A binder for this site on a DUF5615 domain-containing protein from Cyanophyceae has to cover exposed aromatic and aliphatic side chains while accommodating the polar groups scattered among them. The surface spans a helix and a neighbouring strand, so the binder must fit both at once. All structures and binding effects described here are model predictions, and experiments might show something different.

Target sequence: MIRLYLDEDSQDRSLLRALRARNIDAIAVQEPQTEGLIDVEQLRLATKQRRVLYSHNIGDFYQLHTEFIASGEKHSRIALLAQNYSVGEQVRAILEFISNKTAEEMESQLEFLSKYLRS

Starting design, a 67-residue minibinder: NEEDYEDPLSPESIQKIINYLRDVIEEGEMYSNEDLRFMIEFLYKRTRNKDFKAQIDELFKMLDARQ

In the starting model, K16, I17 and Y20 of the binder's first helix meet target residues H65, T66, I69 and A70. Binder loop residue Y31 lies against the target strand at L110 and F112. From the binder's second helix, D35, F38, M39, F42 and R46 cover target I58, G59, Y62, Q63 and F112. Every mutation below is in the binder and is judged against the best design so far.

## Variant 1: K16Y and F38Y

K16Y with F38Y gives a much poorer predicted binder. Originally, K16 rests on target A70 and hydrogen bonds to its backbone, while F38 sits among target I58, Y62 and F112. The variant has no reliable placement on the target, and the loss cannot be assigned to either tyrosine.

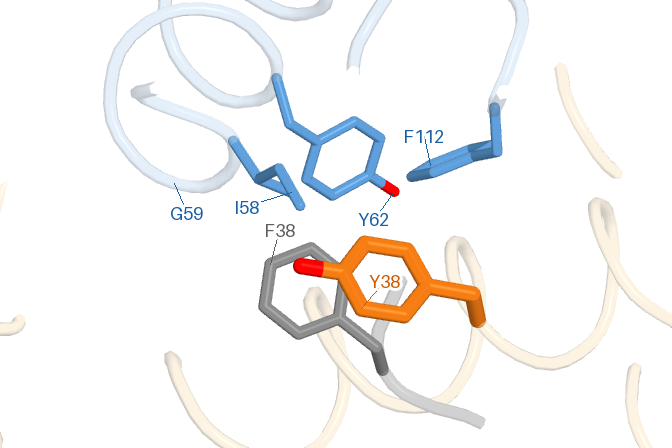
F38Y beside target I58, G59, Y62 and F112, with the old side chain in gray, the new in orange and target residues in blue. Only one of the repeated predictions is pictured each time, with dashes for its possible hydrogen bonds; the text goes by what most predictions agree on, which may be fewer bonds.

## Variant 2: Y31M and R46Y

Together, Y31M and R46Y are predicted to be strongly deleterious. Y31 had covered target L110 and F112 and hydrogen bonded to the L110 backbone, and R46 had bonded to target Q63. Methionine lacks the hydroxyl of Y31, and tyrosine lacks arginine's charge and flexibility. Either change could explain why no dependable complex emerges.

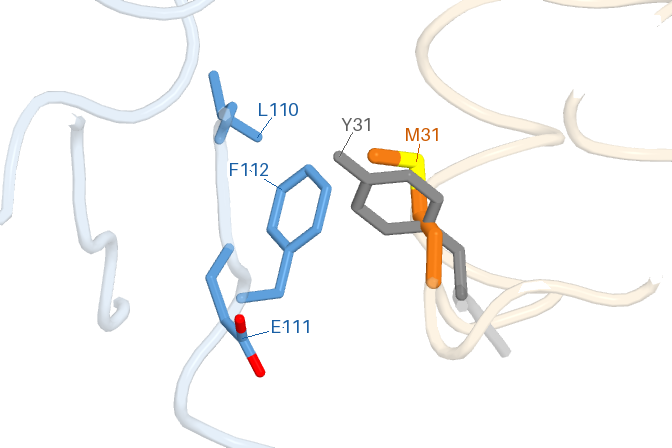
Y31M near target L110, E111 and F112, with the variant overlaid on the earlier pose.

## Variant 3: S13M and K16Y

The pairing of S13M and K16Y ranks far worse. S13 only grazes target A70, the residue that K16 binds. Larger side chains at these first-helix positions may crowd the end of the target helix, although the binding mode is too uncertain to confirm this.

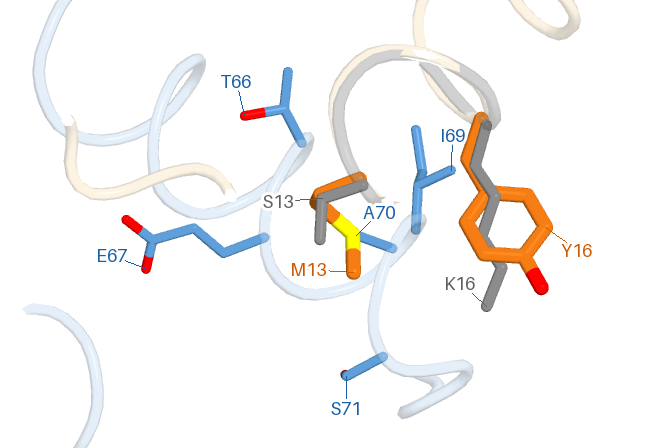
S13M and K16Y near target T66, E67, I69, A70 and S71, with the variant superposed on the earlier pose.

## Variant 4: Y20S and F42Q

Introducing Y20S and F42Q is predicted to be severely damaging. Y20 had hydrogen bonded to target H65 and leaned on I69, while F42 lay across target G59, Y62 and Q63. The model no longer docks the binder convincingly, plausibly because both helices give up an aromatic ring for a smaller polar group.

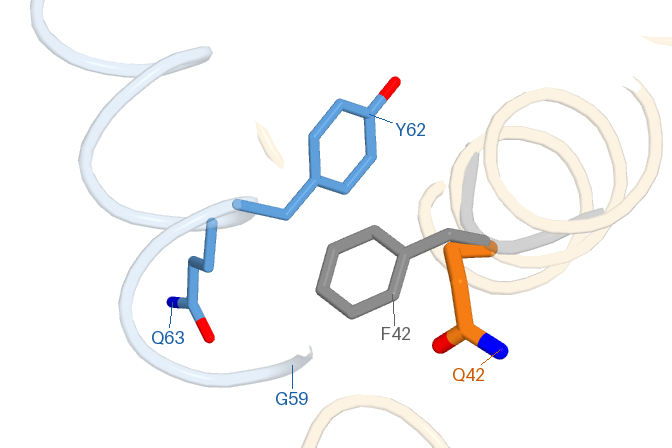
F42Q near target G59, Y62 and Q63, with the variant placed on the earlier pose.

## Variant 5: I17L and D35E

With I17L and D35E, the design is a poorer predicted binder. I17 had contacted target T66, and D35 target F112. Both mutations preserve chemical character while changing branching or length, yet the pose becomes uncertain. Shape may therefore matter at one or both positions.

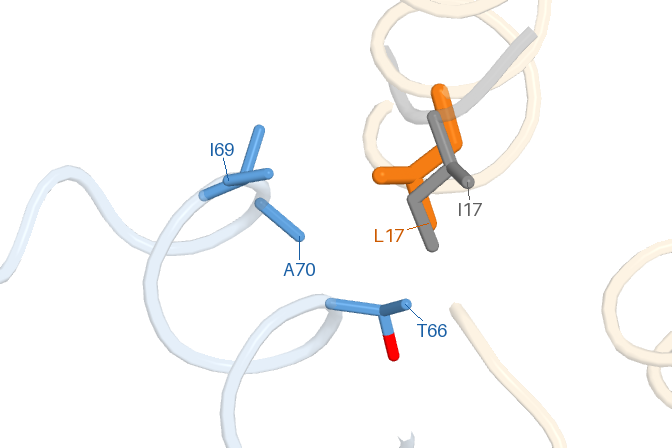
I17L beside target T66, I69 and A70.

## Variant 6: F38Y

On its own, F38Y ranks worse. The tyrosine touches target I58, Y62 and F112 just as phenylalanine does, so no lost contact explains the result. A likely cost is placing a hydroxyl in a largely nonpolar patch where it gains no hydrogen bond to the target.

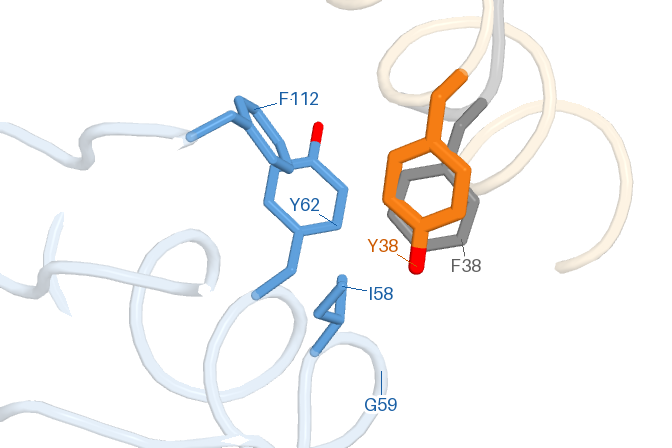
F38Y among target I58, G59, Y62 and F112.

## Variant 7: Y20F

Y20F is predicted to be highly deleterious. Phenylalanine retains the ring that lay against target I69 but lacks the hydroxyl available to target H65, and the binder loses its well-defined position. Because the hydroxyl is the only difference, the hydrogen bond to H65 appears to be an important anchor.

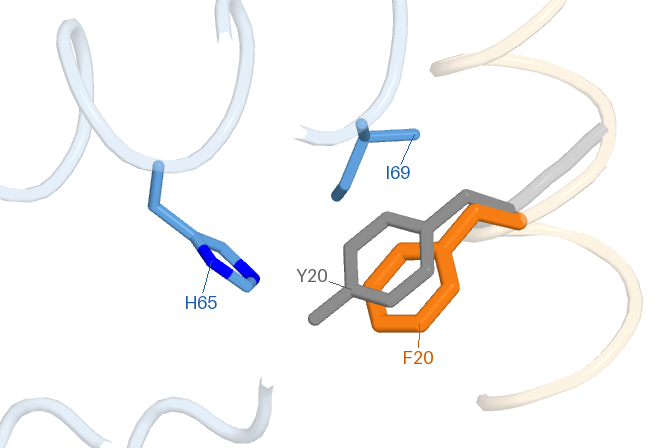
Y20F near target H65 and I69, with the variant overlaid on the earlier pose.

## Variant 8: S13A

S13A yields a better predicted binder and is carried forward. Like serine, alanine makes only glancing contact with target A70, so the contacts do not account for the gain. Alanine favors helical structure and may steady the binder's first helix without adding bulk.

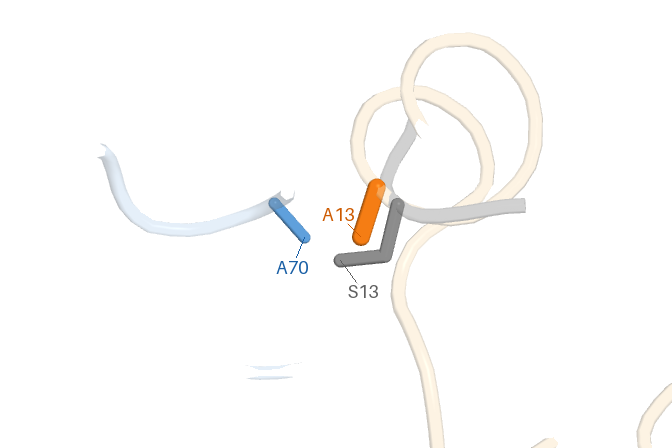
S13A beside target A70.

## Variant 9: Y5E

Y5E is predicted to be neutral. Neither residue makes lasting contact with the target from this loop near the binder's N terminus, which probably explains why exchanging a ring for a negative charge matters little. The best design so far keeps Y5.

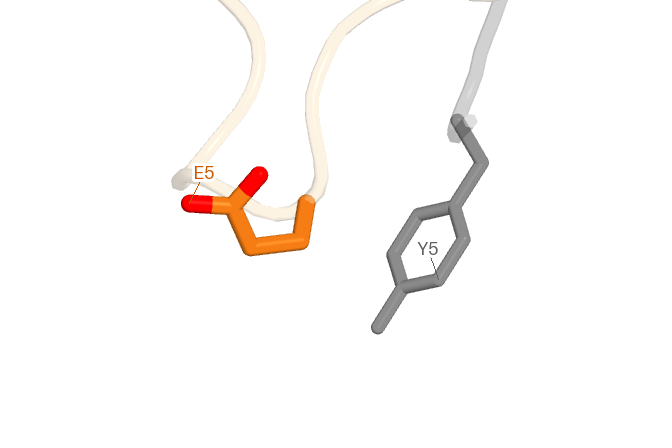
Y5E, with the old binder superposed on the new pose and no target residue close enough to draw.

## Variant 10: I40L

The mutation I40L ranks far worse. I40 lies in the second helix without any persistent target contact, yet leucine here leaves the complex poorly defined. Interface contacts offer no explanation. One possibility is that isoleucine's shape supports the internal packing that positions the binder's helices.

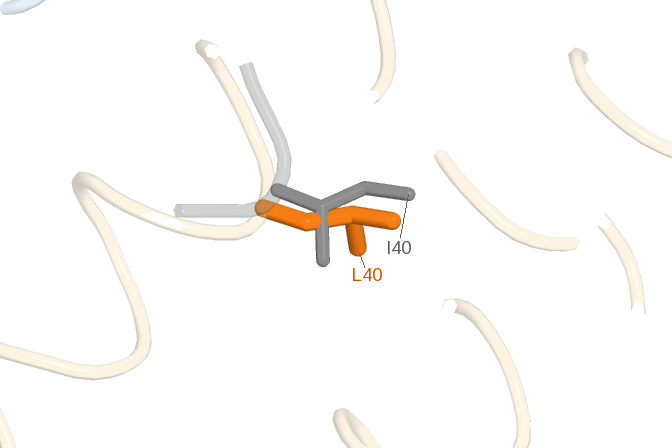
I40L, with the variant laid over the earlier pose and no target residue near enough to show.

## Variant 11: F38V and M39Q

Combining F38V with M39Q is predicted to be damaging. The binder adopts a different pose, in which V38 reaches target F112 but no longer I58 or Y62. Q39 stays against target Y62 and F112, and a side-chain hydrogen bond to Y62 replaces the one from the M39 backbone. Reduced nonpolar coverage is a plausible cause, though the mutations are not separated.

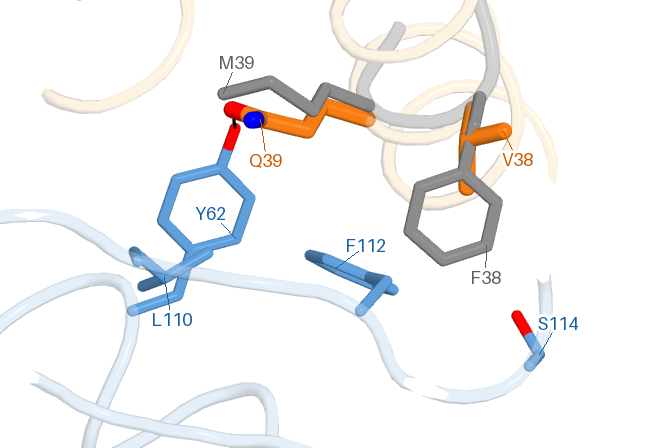
F38V and M39Q near target Y62, L110, F112 and S114, with the old binder overlaid on the new pose.

## Variant 12: F38Y

Applied to the design containing A13, F38Y again gives a poorer predicted binder. The ring keeps its contacts with target I58, Y62 and F112, and binder E34 gains a salt bridge to target R118. That ion pair evidently does not compensate, consistent with a hydroxyl being unfavorable at position 38.

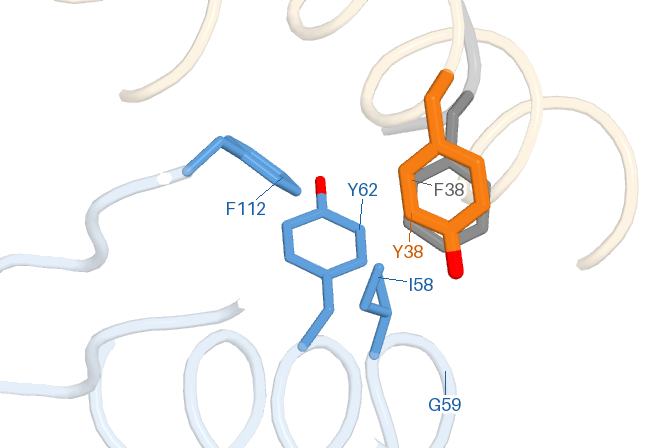
F38Y against target I58, G59, Y62 and F112.

## Variant 13: M30Q and N49R

M30Q with N49R is predicted to be beneficial, and both loop mutations are retained. M30 had only brushed target K115, whereas Q30 hydrogen bonds to Q109 on the target strand. Position 49 has no stable target contact before or after. The new bond is a reasonable explanation, but a contribution from R49 cannot be excluded.

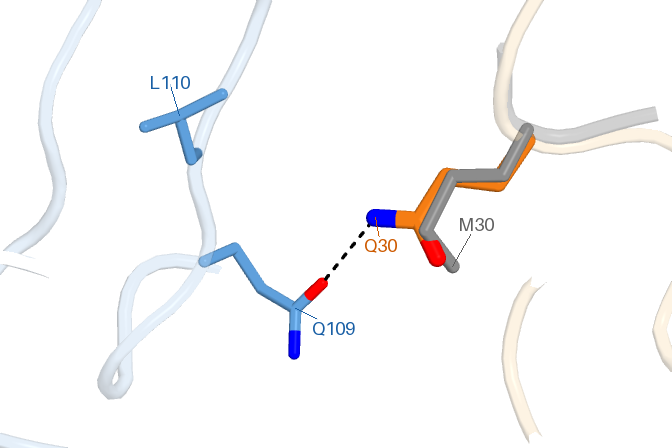
M30Q beside target Q109 and L110.

## Variant 14: L43E

L43E ranks better and joins the best design so far. Leucine had no consistent target contact, but glutamate lies against target Y62 and hydrogen bonds to it. The M39 backbone loses its bond to Y62. Binder R46 also shifts, giving up contact with target Q63 and a salt bridge to E67 while bonding to T66. The net gain may arise because a carboxylate is a good partner for the Y62 hydroxyl.

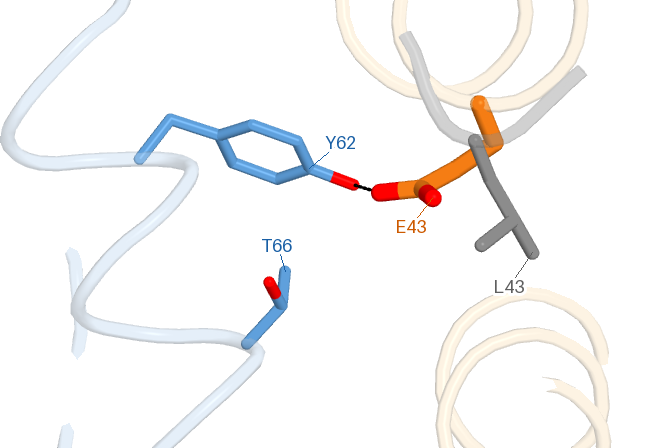
L43E beside target Y62 and T66.

## Variant 15: Y31L

Y31L is predicted to be deleterious. Leucine still touches target F112 but loses both the contact with L110 and the hydrogen bond to its backbone. Elsewhere, binder I17 loses a contact it had acquired with target A70. Hydrophobicity alone seems insufficient here, since tyrosine also offers a donor that reaches the strand.

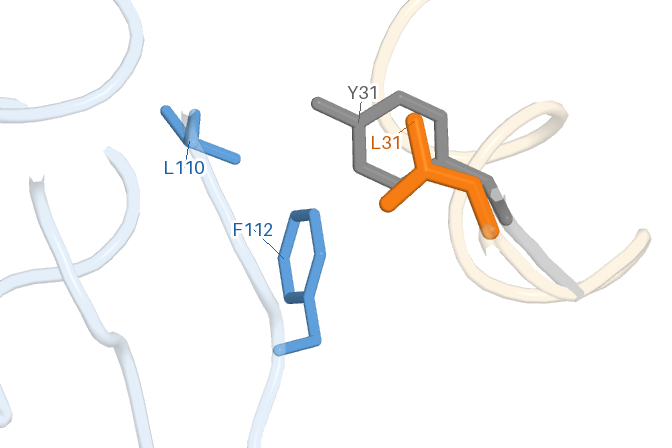
Y31L beside target L110 and F112.

## Variant 16: I17R and M39F

The design bearing I17R and M39F is a much poorer predicted binder. I17 had fitted against target T66 and A70, and M39 against target Y62 and F112. No credible pose remains. A long charged chain at 17 or a rigid ring at 39 could each disturb a close fit.

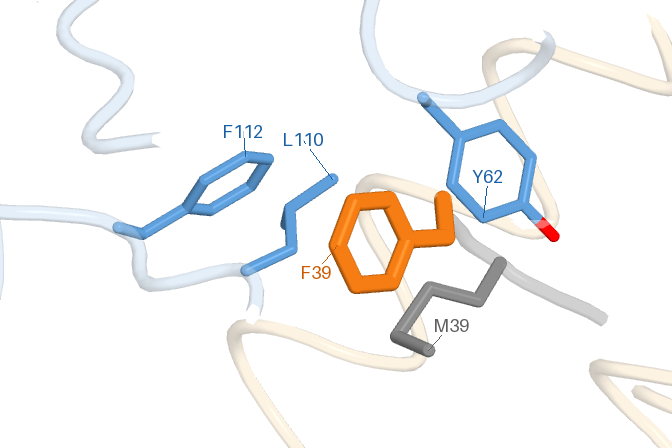
M39F near target Y62, L110 and F112.

## Variant 17: K16V

K16V is predicted to be tolerated, with essentially no change in rank. Valine gives up the hydrogen bond to the target A70 backbone but contacts both I69 and A70. The added nonpolar contact may offset the lost bond. The best design so far keeps K16.

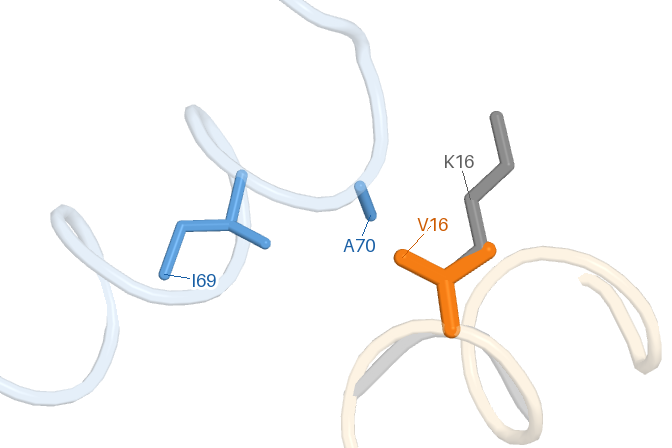
K16V beside target I69 and A70.

## The final design and what the target favors

The best design overall is variant 14, which carries S13A, M30Q, L43E and N49R. It ranks far better than the starting design, and its interface is modelled with confidence.

Final sequence: NEEDYEDPLSPEAIQKIINYLRDVIEEGEQYSNEDLRFMIEFEYKRTRRKDFKAQIDELFKMLDARQ

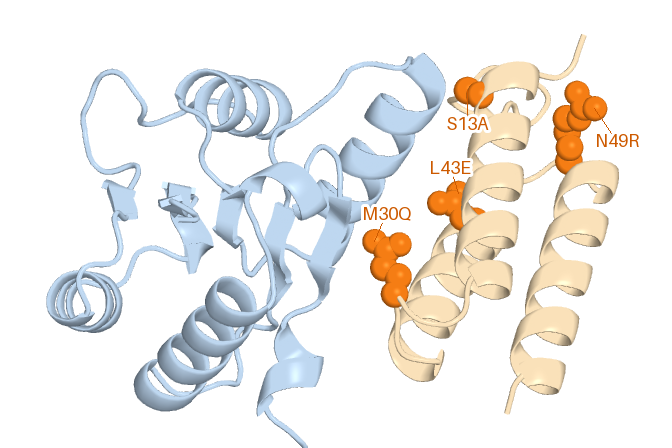
The whole final complex, with the target in pale blue, the binder in pale orange and side chains that differ from the start as orange spheres.

The predictions favor a largely nonpolar center, with binder F38, M39 and F42 covering the target surface around I58, G59, Y62 and F112. Phenylalanine is preferred to tyrosine at 38. At the flanks, by contrast, tyrosine is favored: binder Y20 bonds to target H65 and rests on I69, while Y31 bonds to the target L110 backbone and covers F112. Support for retaining I17, D35, M39, F42 and R46 is less direct, because each changes only alongside another mutation.

Around this center, the predictions favor polar side chains with a specific partner, notably binder E43 for target Y62 and possibly Q30, introduced with R49, for target Q109. Small, helix-forming alanine suits position 13, and position 16 accepts lysine or valine. The changes to avoid are removing the hydroxyl at 20, replacing the tyrosine at 31 with an aliphatic residue, adding a hydroxyl at 38 and exchanging I40 for leucine, even though that residue makes no steady contact with the target.